# Fitting a minibinder to SarZ

How do you cover a protein surface where nonpolar patches sit right beside charged side chains? Burying the former is favorable, while burying the latter costs hydration unless the binder supplies a partner. That is the problem on this face of SarZ, a helix-turn-helix transcriptional regulator from Flavobacteriales.

Target sequence: MIAFSEHLCFKTYAVSRYITGLYKPYLDEISLTYPQYLVMLVLWENGEMNISKIGEYLHLDNGTLTPLLKRMEKNGLLSRNRSMDDERVVLINLTEDGKVLKEQTKHIPEAVQSCFPLNGEKKKELMNTLDEILLAQNQSEI

Starting minibinder, 65 residues: HKTKFEQAAELMKEIFKEAKEGGEKDPNNFSDEIEDRLTDAYDLIDDEDYIFLFQFYKNYYLRNQ

Folding the sequences together gives this model.
Amino acid sequence: MIAFSEHLCFKTYAVSRYITGLYKPYLDEISLTYPQYLVMLVLWENGEMNISKIGEYLHLDNGTLTPLLKRMEKNGLLSRNRSMDDERVVLINLTEDGKVLKEQTKHIPEAVQSCFPLNGEKKKELMNTLDEILLAQNQSEI
Amino acid sequence: HKTKFEQAAELMKEIFKEAKEGGEKDPNNFSDEIEDRLTDAYDLIDDEDYIFLFQFYKNYYLRNQ
């Protein structure tokens, strides 16, 4: 018999691979990786942001994000500039190409959701549970 | 011969070890020198592998130490 904890760990892994895999055919058409797409979602929603704030949304360190953002800058999707007020702050802005790319992605959330049939109440409950886990991760440092 | 993943892993291990020894313990505020070397490792592998290795070596070298 498989223990309950083994079922949870496996199911989490399988669901994560399944959901992120649903994005791949759409993201390949616009030459984005899934982590790059997540960065774009944050910037499309919020506009100019410093790198640390993007990291808070994505649960990633600046050191993790920096090479990914440099590649996205080289690809013409965003610019990276040090703040005039504090040179330690790196500000991220979408380019015009990055802004207009959003229109080519508007169908993606609905298309992916149609392949992942979770009703609204169950989806809300799952999101709340995941948020609790992610909050505990952020509060583990002392 | 070493794969790209193995090359990146060895490079990132060395980077994090040197960062710790040099007193750079905040992965949100690495020096430009460290960030440039991390970019070299990033260029060897895909985004998901880079994110994995970063988290692994951060936890090994920087967290709780």
């Amino acid at each position: 018999m498989i223990a309950f904890s083994e079922h949870l760990c496996f199911k989490t892994y399988a669901v994560s691979r399944y959901i992120t895999g649903l994005y791949k055919p759409y993201l390949d058409e616009i030459s984005l990786t899934y982590p790059q797409y997540l960065v774009m979602l944050v910037l499309w929603e919020n506009g100019e942001m410093n790198i640390s704030k993007i990291g808070e949304y994505l649960h990633l360190d600046n050191g993790t994000l920096t090479p990914l953002l440099k590649r996205m800058e080289k690809n013409g999707l965003l610019s990276r500039n040090r703040s005039m007020d504090d040179e330690r702050v790196v500000l991220i802005n979408l380019t015009e190409d990055g802004k207009v790319l959003k229109e080519q992605t508007k169908h993606i959330p609905e298309a992916v959701q149609s392949c992942f049939p979770l009703n609204g109440e169950k989806k809300k409950e799952l999101m709340n549970t995941l948020d609790e886990i992610l909050l505990a991760q952020n509060q583990s440092e002392i | 011969h070493k794969t790209k993943f193995e090359q990146a892993a060895e490079l990132m291990k060395e980077i994090f070890k040197e960062a710790k020894e040099g007193g750079e313990k905040d992965p949100n505020n690495f020096s430009d020198e460290i960030e440039d070397r991390l970019t070299d490792a990033y260029d060897l592998i895909d985004d998901e592998d880079y994110i994995f290795l970063f988290q692994f070596y951060k936890n090994y070298y920087l967290r709780n130490q």

All structures here are computed, and every gain, loss or tie in binding is likewise an estimate with no measurement behind it. Each mutant is made from, and compared with, the best design so far, which I call the parent sequence. Replacements are always in the binder.

## The helical face around target Pro67

The first mutant combines tyrosine 42 to glutamine with phenylalanine 54 to histidine. Tyr42 lies against target Pro67, Leu68 and Arg71, and Phe54 covers target Asp61, Gly63 and Thr64. Following these replacements, the binder is predicted to bind far more weakly. No reliable complex emerges. Making both contacts more polar may cost packing, but their effects cannot be separated.

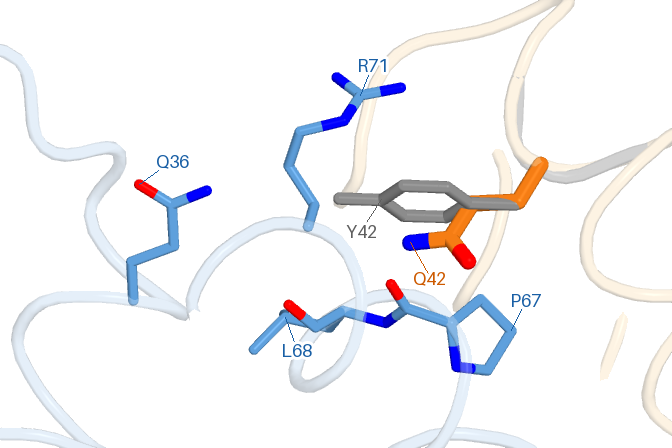
Tyrosine 42 to glutamine, overlaid on the parent's pose near target Gln36, Pro67, Leu68 and Arg71, with the old side chain gray, the new one orange and target residues blue. These views use one predicted model apiece and draw its polar contacts as dashes; some don't hold up in repeat predictions, and the text doesn't count them.

Next come asparagine 28 to histidine, aspartate 36 to glutamate and tyrosine 50 to valine. Asn28 hydrogen-bonds with target Asn62, and Asp36 forms a salt bridge with target Lys70. Tyr50 rests on target Thr64 and Pro67 while hydrogen-bonding to the Gly63 backbone. The predicted binding outlook is strongly negative, and the binder's placement becomes uncertain. Valine has neither tyrosine's reach nor its hydroxyl, though the other replacements could also contribute.

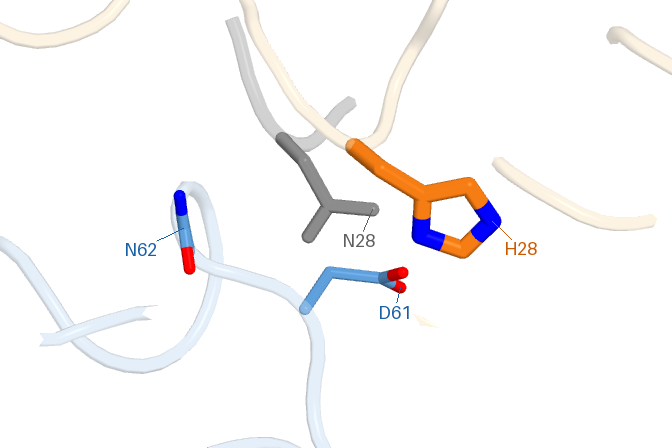
Asparagine 28 to histidine, overlaid on the parent's pose beside target Asp61 and Asn62.

Glutamate 35 to alanine shortens a helix 2 side chain that only grazes target Thr66 and Lys70. This mutant is expected to bind on par with the parent sequence, which stays. Ala35 makes no lasting contact, and binder Thr39 loses its hydrogen bond to target Lys70. The glutamate apparently contributes little.

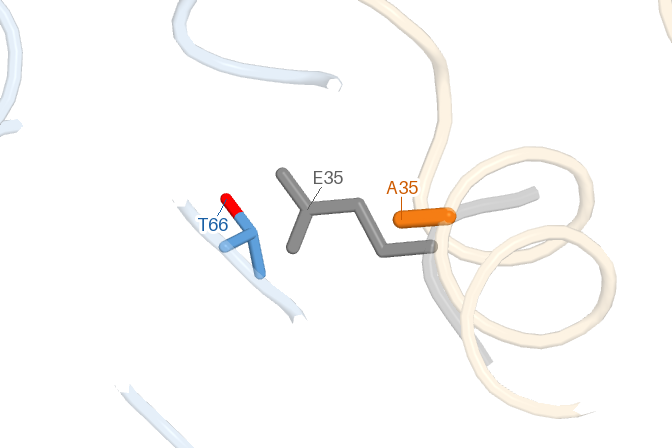
Glutamate 35 to alanine near target Thr66.

Now take proline 27 to lysine, isoleucine 51 to tyrosine and glutamine 55 to leucine. Pro27 touches target Asp61 and shares a backbone hydrogen bond with Gly63. Ile51 sits against target Pro35 and Thr64, while Gln55 brushes Asp61. With these replacements, computed binding is much weaker, with no trustworthy pose. A loosened loop or crowding by the new ring are plausible but unproven causes.

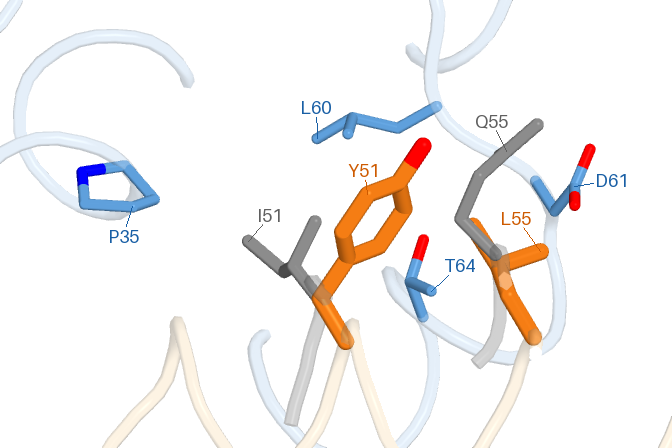
Isoleucine 51 to tyrosine and glutamine 55 to leucine, with target Pro35, Leu60, Asp61 and Thr64.

Tyrosine 42 to alanine removes the ring lying on target Pro67, Leu68 and Arg71. The modelled outlook is positive, and this becomes the parent sequence. Ala42 still touches Pro67, and its backbone hydrogen-bonds to Arg71. Binder Asp47 also gains a salt bridge to target Arg71 and a hydrogen bond to Gln36. The ring may have obstructed that polar network. The earlier glutamine is longer than alanine and came with another replacement, so it is a poor test of the idea.

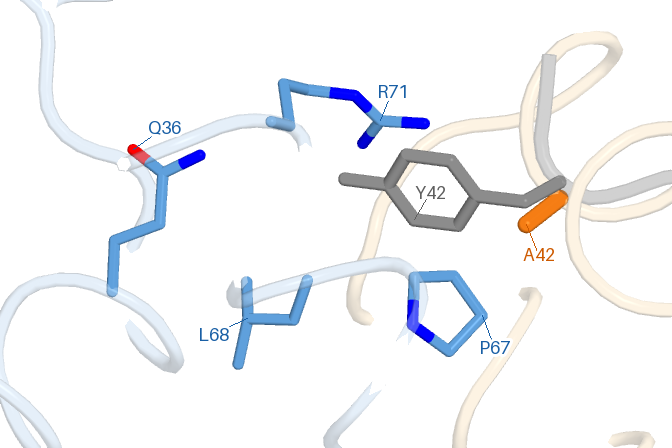
Tyrosine 42 to alanine among target Gln36, Pro67, Leu68 and Arg71.

## The patch from target Asp61 to Thr66

Leucine 38 to glutamate is paired with phenylalanine 54 to glutamine. Leu38 lightly touches target Gly63 and Pro67, and Phe54 spans target Asp61, Gly63 and Thr64. The mutant is expected to bind far more weakly than the parent sequence, and it finds no convincing placement. A carboxylate beside glycine and proline would have little to compensate for lost water, and the missing ring could add to the cost.

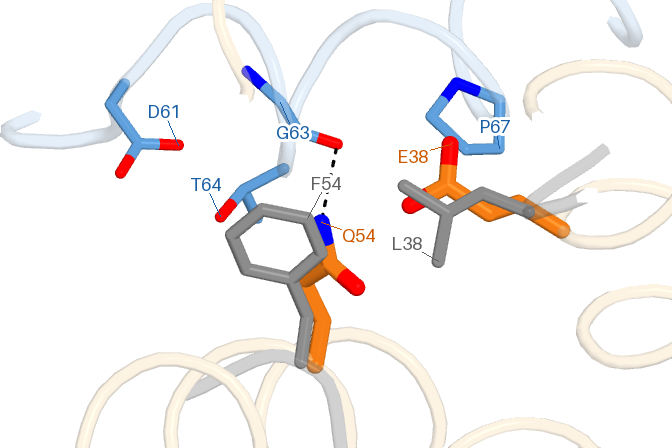
Leucine 38 to glutamate and phenylalanine 54 to glutamine, facing target Asp61, Gly63, Thr64 and Pro67.

Another pair is glutamate 35 to tyrosine and phenylalanine 54 to tyrosine. Glu35 just reaches target Thr66, while Phe54 covers the same patch as before. Following these replacements, predicted binding is stronger, and both are carried forward.

Tyr35 lies across target Asn62, Gly63 and Thr66. Tyr54 keeps the phenylalanine's packing and adds a hydrogen bond to target Asp61. Binder Leu38 settles onto target Gly63 and the Ile45 backbone bonds to target Arg71, although binder Pro27 loses its backbone bond and Asn28 its contact with Asp61. Glycine leaves backbone exposed for flat rings to cover, which could explain the gain, but neither tyrosine is tested alone.

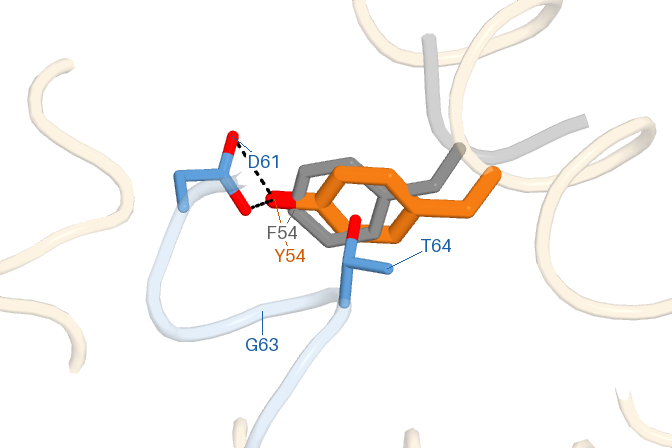
Phenylalanine 54 to tyrosine over target Asp61, Gly63 and Thr64.

## The flanks at target Pro35 and Lys70

Glutamate 48 to aspartate shortens a helix 3 residue resting on target Pro35. The computed outlook is neutral, so the parent sequence is retained. Asp48 keeps the charge but hardly reaches the proline, suggesting that this contact matters little.

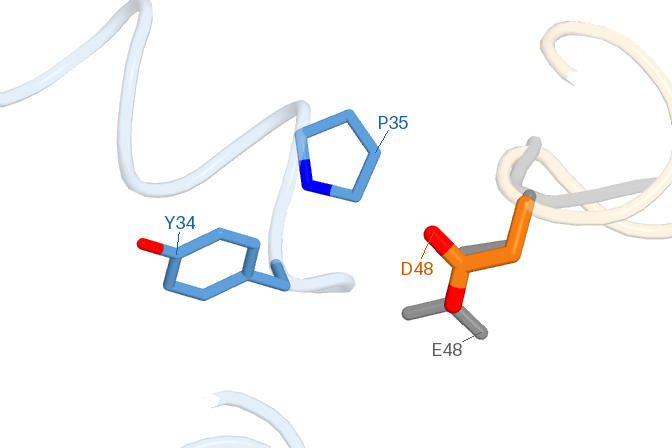
Glutamate 48 to aspartate beside target Tyr34 and Pro35.

Threonine 39 to aspartate alters a residue that both packs against and hydrogen-bonds to target Lys70. This mutant is predicted to bind more weakly than the parent sequence and is dropped. You might expect a salt bridge, but Asp39 only skims target Pro67 and Lys70. Lysine has a long hydrocarbon stem, which a branched, uncharged side chain probably suits better.

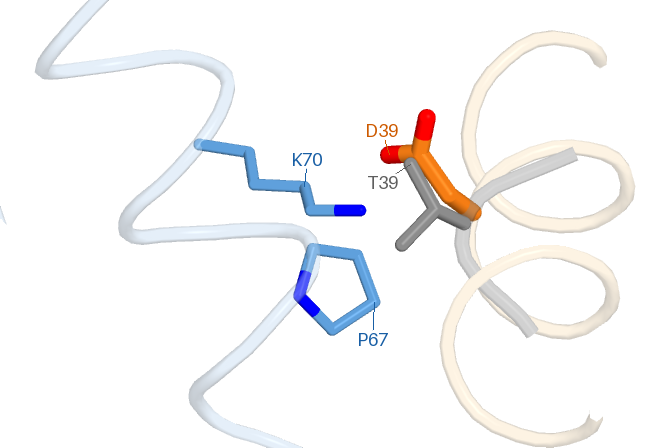
Threonine 39 to aspartate near target Pro67 and Lys70.

Aspartate 47 to glutamine, tyrosine 50 to valine and tyrosine 54 to serine all fall on helix 3. Asp47 bonds with target Thr33, Gln36 and Arg71. Tyr50 and Tyr54 cover target Thr64 and its neighbors, hydrogen-bonding to Gly63 and Asp61 respectively. After these replacements, predicted binding falls sharply, and no dependable complex is found. Removing the charge and both rings probably strips away too much, though the blame cannot be apportioned.

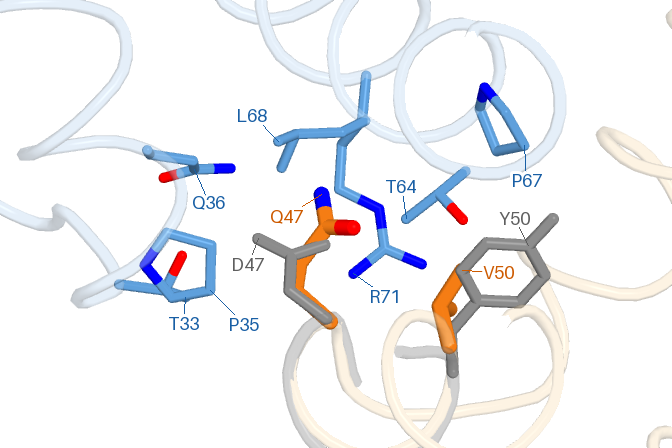
Aspartate 47 to glutamine and tyrosine 50 to valine, with target Thr33, Pro35, Gln36, Thr64, Pro67, Leu68 and Arg71.

Consider threonine 39 to valine, isoleucine 51 to methionine and arginine 63 to tyrosine. Thr39 engages target Lys70, Ile51 touches target Pro35 and Thr64, and binder Arg63 currently has no stable partner. The expected binding outlook is neutral, leaving the parent sequence unchanged. Val39 trades the hydrogen bond for packing on target Pro67 as well as Lys70, Met51 extends to target Leu60, and Tyr63 stays unengaged. Binder Leu38 loses its packing on target Gly63, so gains and losses may cancel.

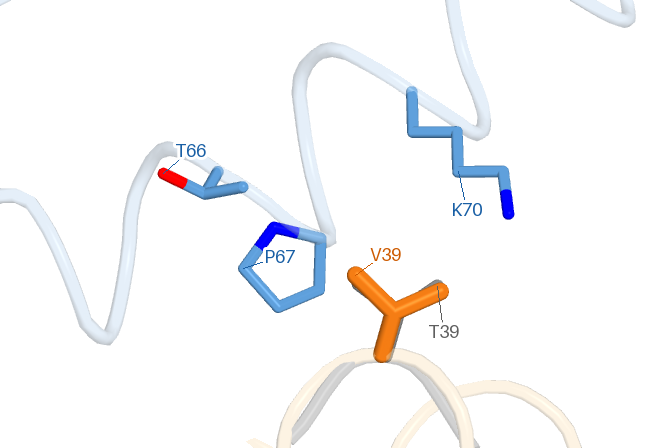
Threonine 39 to valine near target Thr66, Pro67 and Lys70.

Threonine 39 to valine and isoleucine 51 to methionine return, now with aspartate 46 to serine. Thr39 and Ile51 start from the same contacts, and the loop residue Asp46 grazes target Arg71. This mutant is predicted to bind more strongly and takes over as the parent sequence. Val39 and Met51 pack as in the previous mutant, and Ser46 still only grazes Arg71. Binder Asp36 loses its salt bridge to target Lys70, and Leu38 its packing on target Gly63. The two mutants differ at both 46 and 63, and the contacts do not explain why this one fares better.

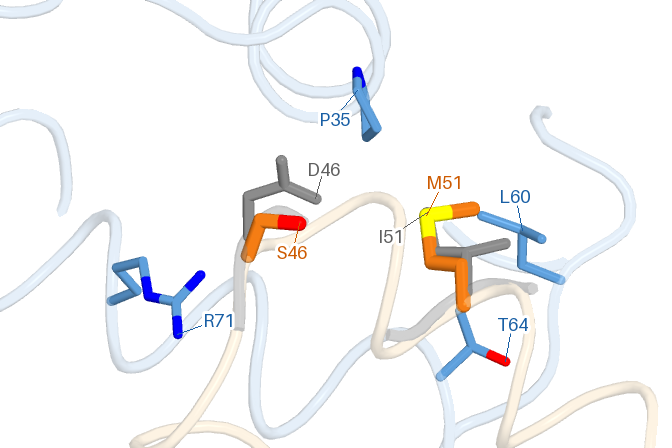
Isoleucine 51 to methionine and aspartate 46 to serine, with target Pro35, Leu60, Thr64 and Arg71.

## The binder's outer surface, loops and helix 3

Glutamate 14 to serine and glutamate 24 to glutamine affect residues with no persistent target contact. They come with isoleucine 45 to valine, where the backbone hydrogen-bonds to target Arg71. Following these replacements, modelled binding is about as strong as before, and none is kept. Ser14 and Gln24 remain unengaged, while Val45 preserves the bond, which needs no particular side chain.

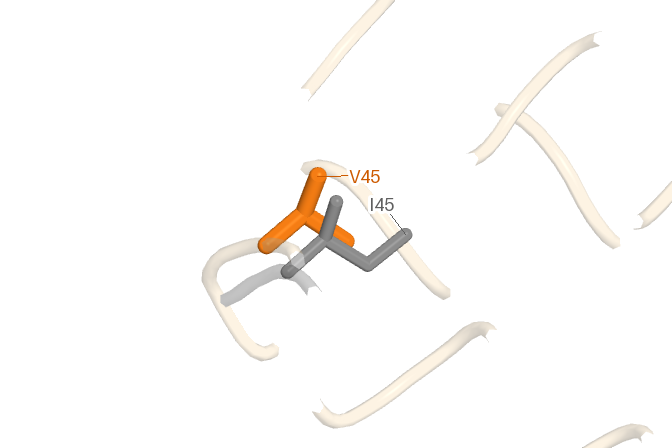
Isoleucine 45 to valine, with no target residue close enough to draw.

Glutamate 14 to serine is also tried alone, at its helix 1 position off the interface. The predicted outlook is neutral, and the parent sequence stands. Serine finds no partner either, so this charge seems dispensable.

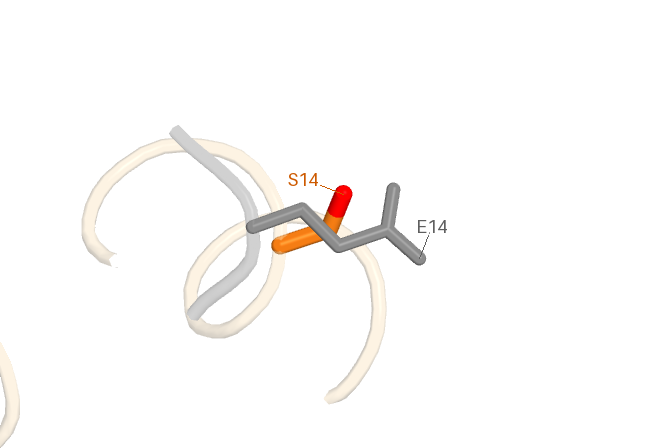
Glutamate 14 to serine, with no target residue in range.

Phenylalanine 56 to histidine changes a helix 3 residue with no regular target contact. The mutant is expected to match the parent sequence and is not adopted. His56 also stays clear of the target, which probably explains the tolerance.

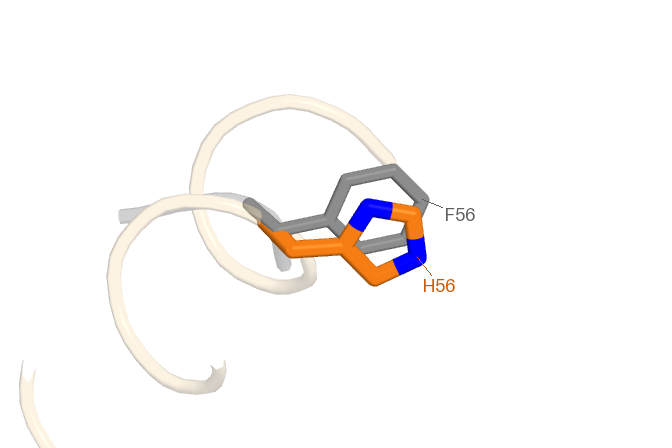
Phenylalanine 56 to histidine, with no target residue nearby.

Isoleucine 45 to valine now joins glutamate 48 to glutamine and tyrosine 54 to histidine. The Ile45 backbone binds target Arg71, Glu48 rests on target Pro35, and Tyr54 covers target Asp61, Gly63 and Thr64 with a hydrogen bond to Asp61. With these replacements, predicted binding is weaker, so the parent sequence stays.

Val45 keeps its bond, and Gln48 only brushes target Thr33, Tyr34 and Pro35. His54 retains the packing and hydrogen-bonds to both Asp61 and Thr64, while binder Pro27 regains its backbone bond to target Gly63. Extra hydrogen bonds evidently do not guarantee a better prediction. The smaller, more polar ring may be responsible, but so may the lost charge at 48.

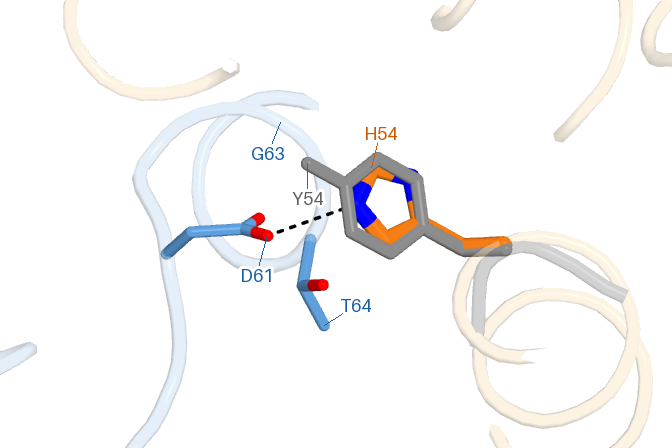
Tyrosine 54 to histidine against target Asp61, Gly63 and Thr64.

## What this target wants

The best design overall carries Tyr35, Val39, Ala42, Ser46, Met51 and Tyr54. It is predicted to bind far better than the starting design, with a confidently modelled interface.

Final sequence: HKTKFEQAAELMKEIFKEAKEGGEKDPNNFSDEIYDRLVDAADLISDEDYMFLYQFYKNYYLRNQ

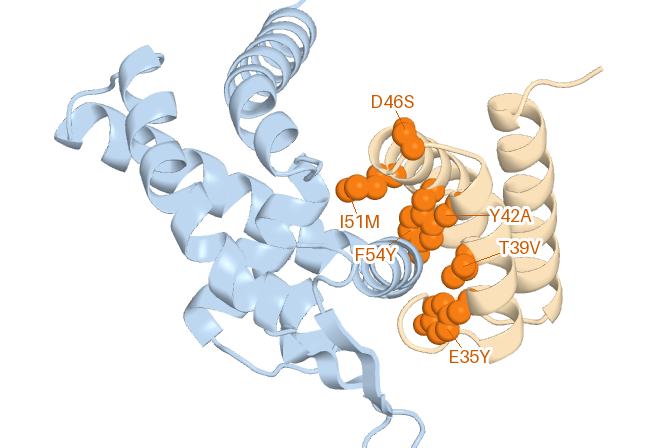
The final complex, with the target pale blue, the binder pale orange and the side chains that differ from the start as orange spheres.

The predictions favor aromatic cover around target Gly63 and Thr64, supplied by binder Tyr35, Tyr50 and Tyr54, with the latter two also making hydrogen bonds. They favor a small residue at binder position 42, apparently letting Asp47 join target Arg71 and Gln36 alongside Thr33. Position 39 suits an uncharged, branched side chain against target Lys70, and methionine fits at 51, reaching target Pro35, Leu60 and Thr64.

Around the edge, binder Asn28 pairs with target Asn62, Asp32 with target Arg82, and Lys58 with target Asp61 and Glu141, though none is tested in isolation. Binder positions 14 and 56 tolerate the replacements tried, and 48 accepts a shorter acid.

The predictions argue against aspartate at 39 and against restoring the ring at 42. Also be wary of giving up the six-membered rings at 50 and 54: every mutant that does so is predicted to bind more weakly, although each carries other replacements too.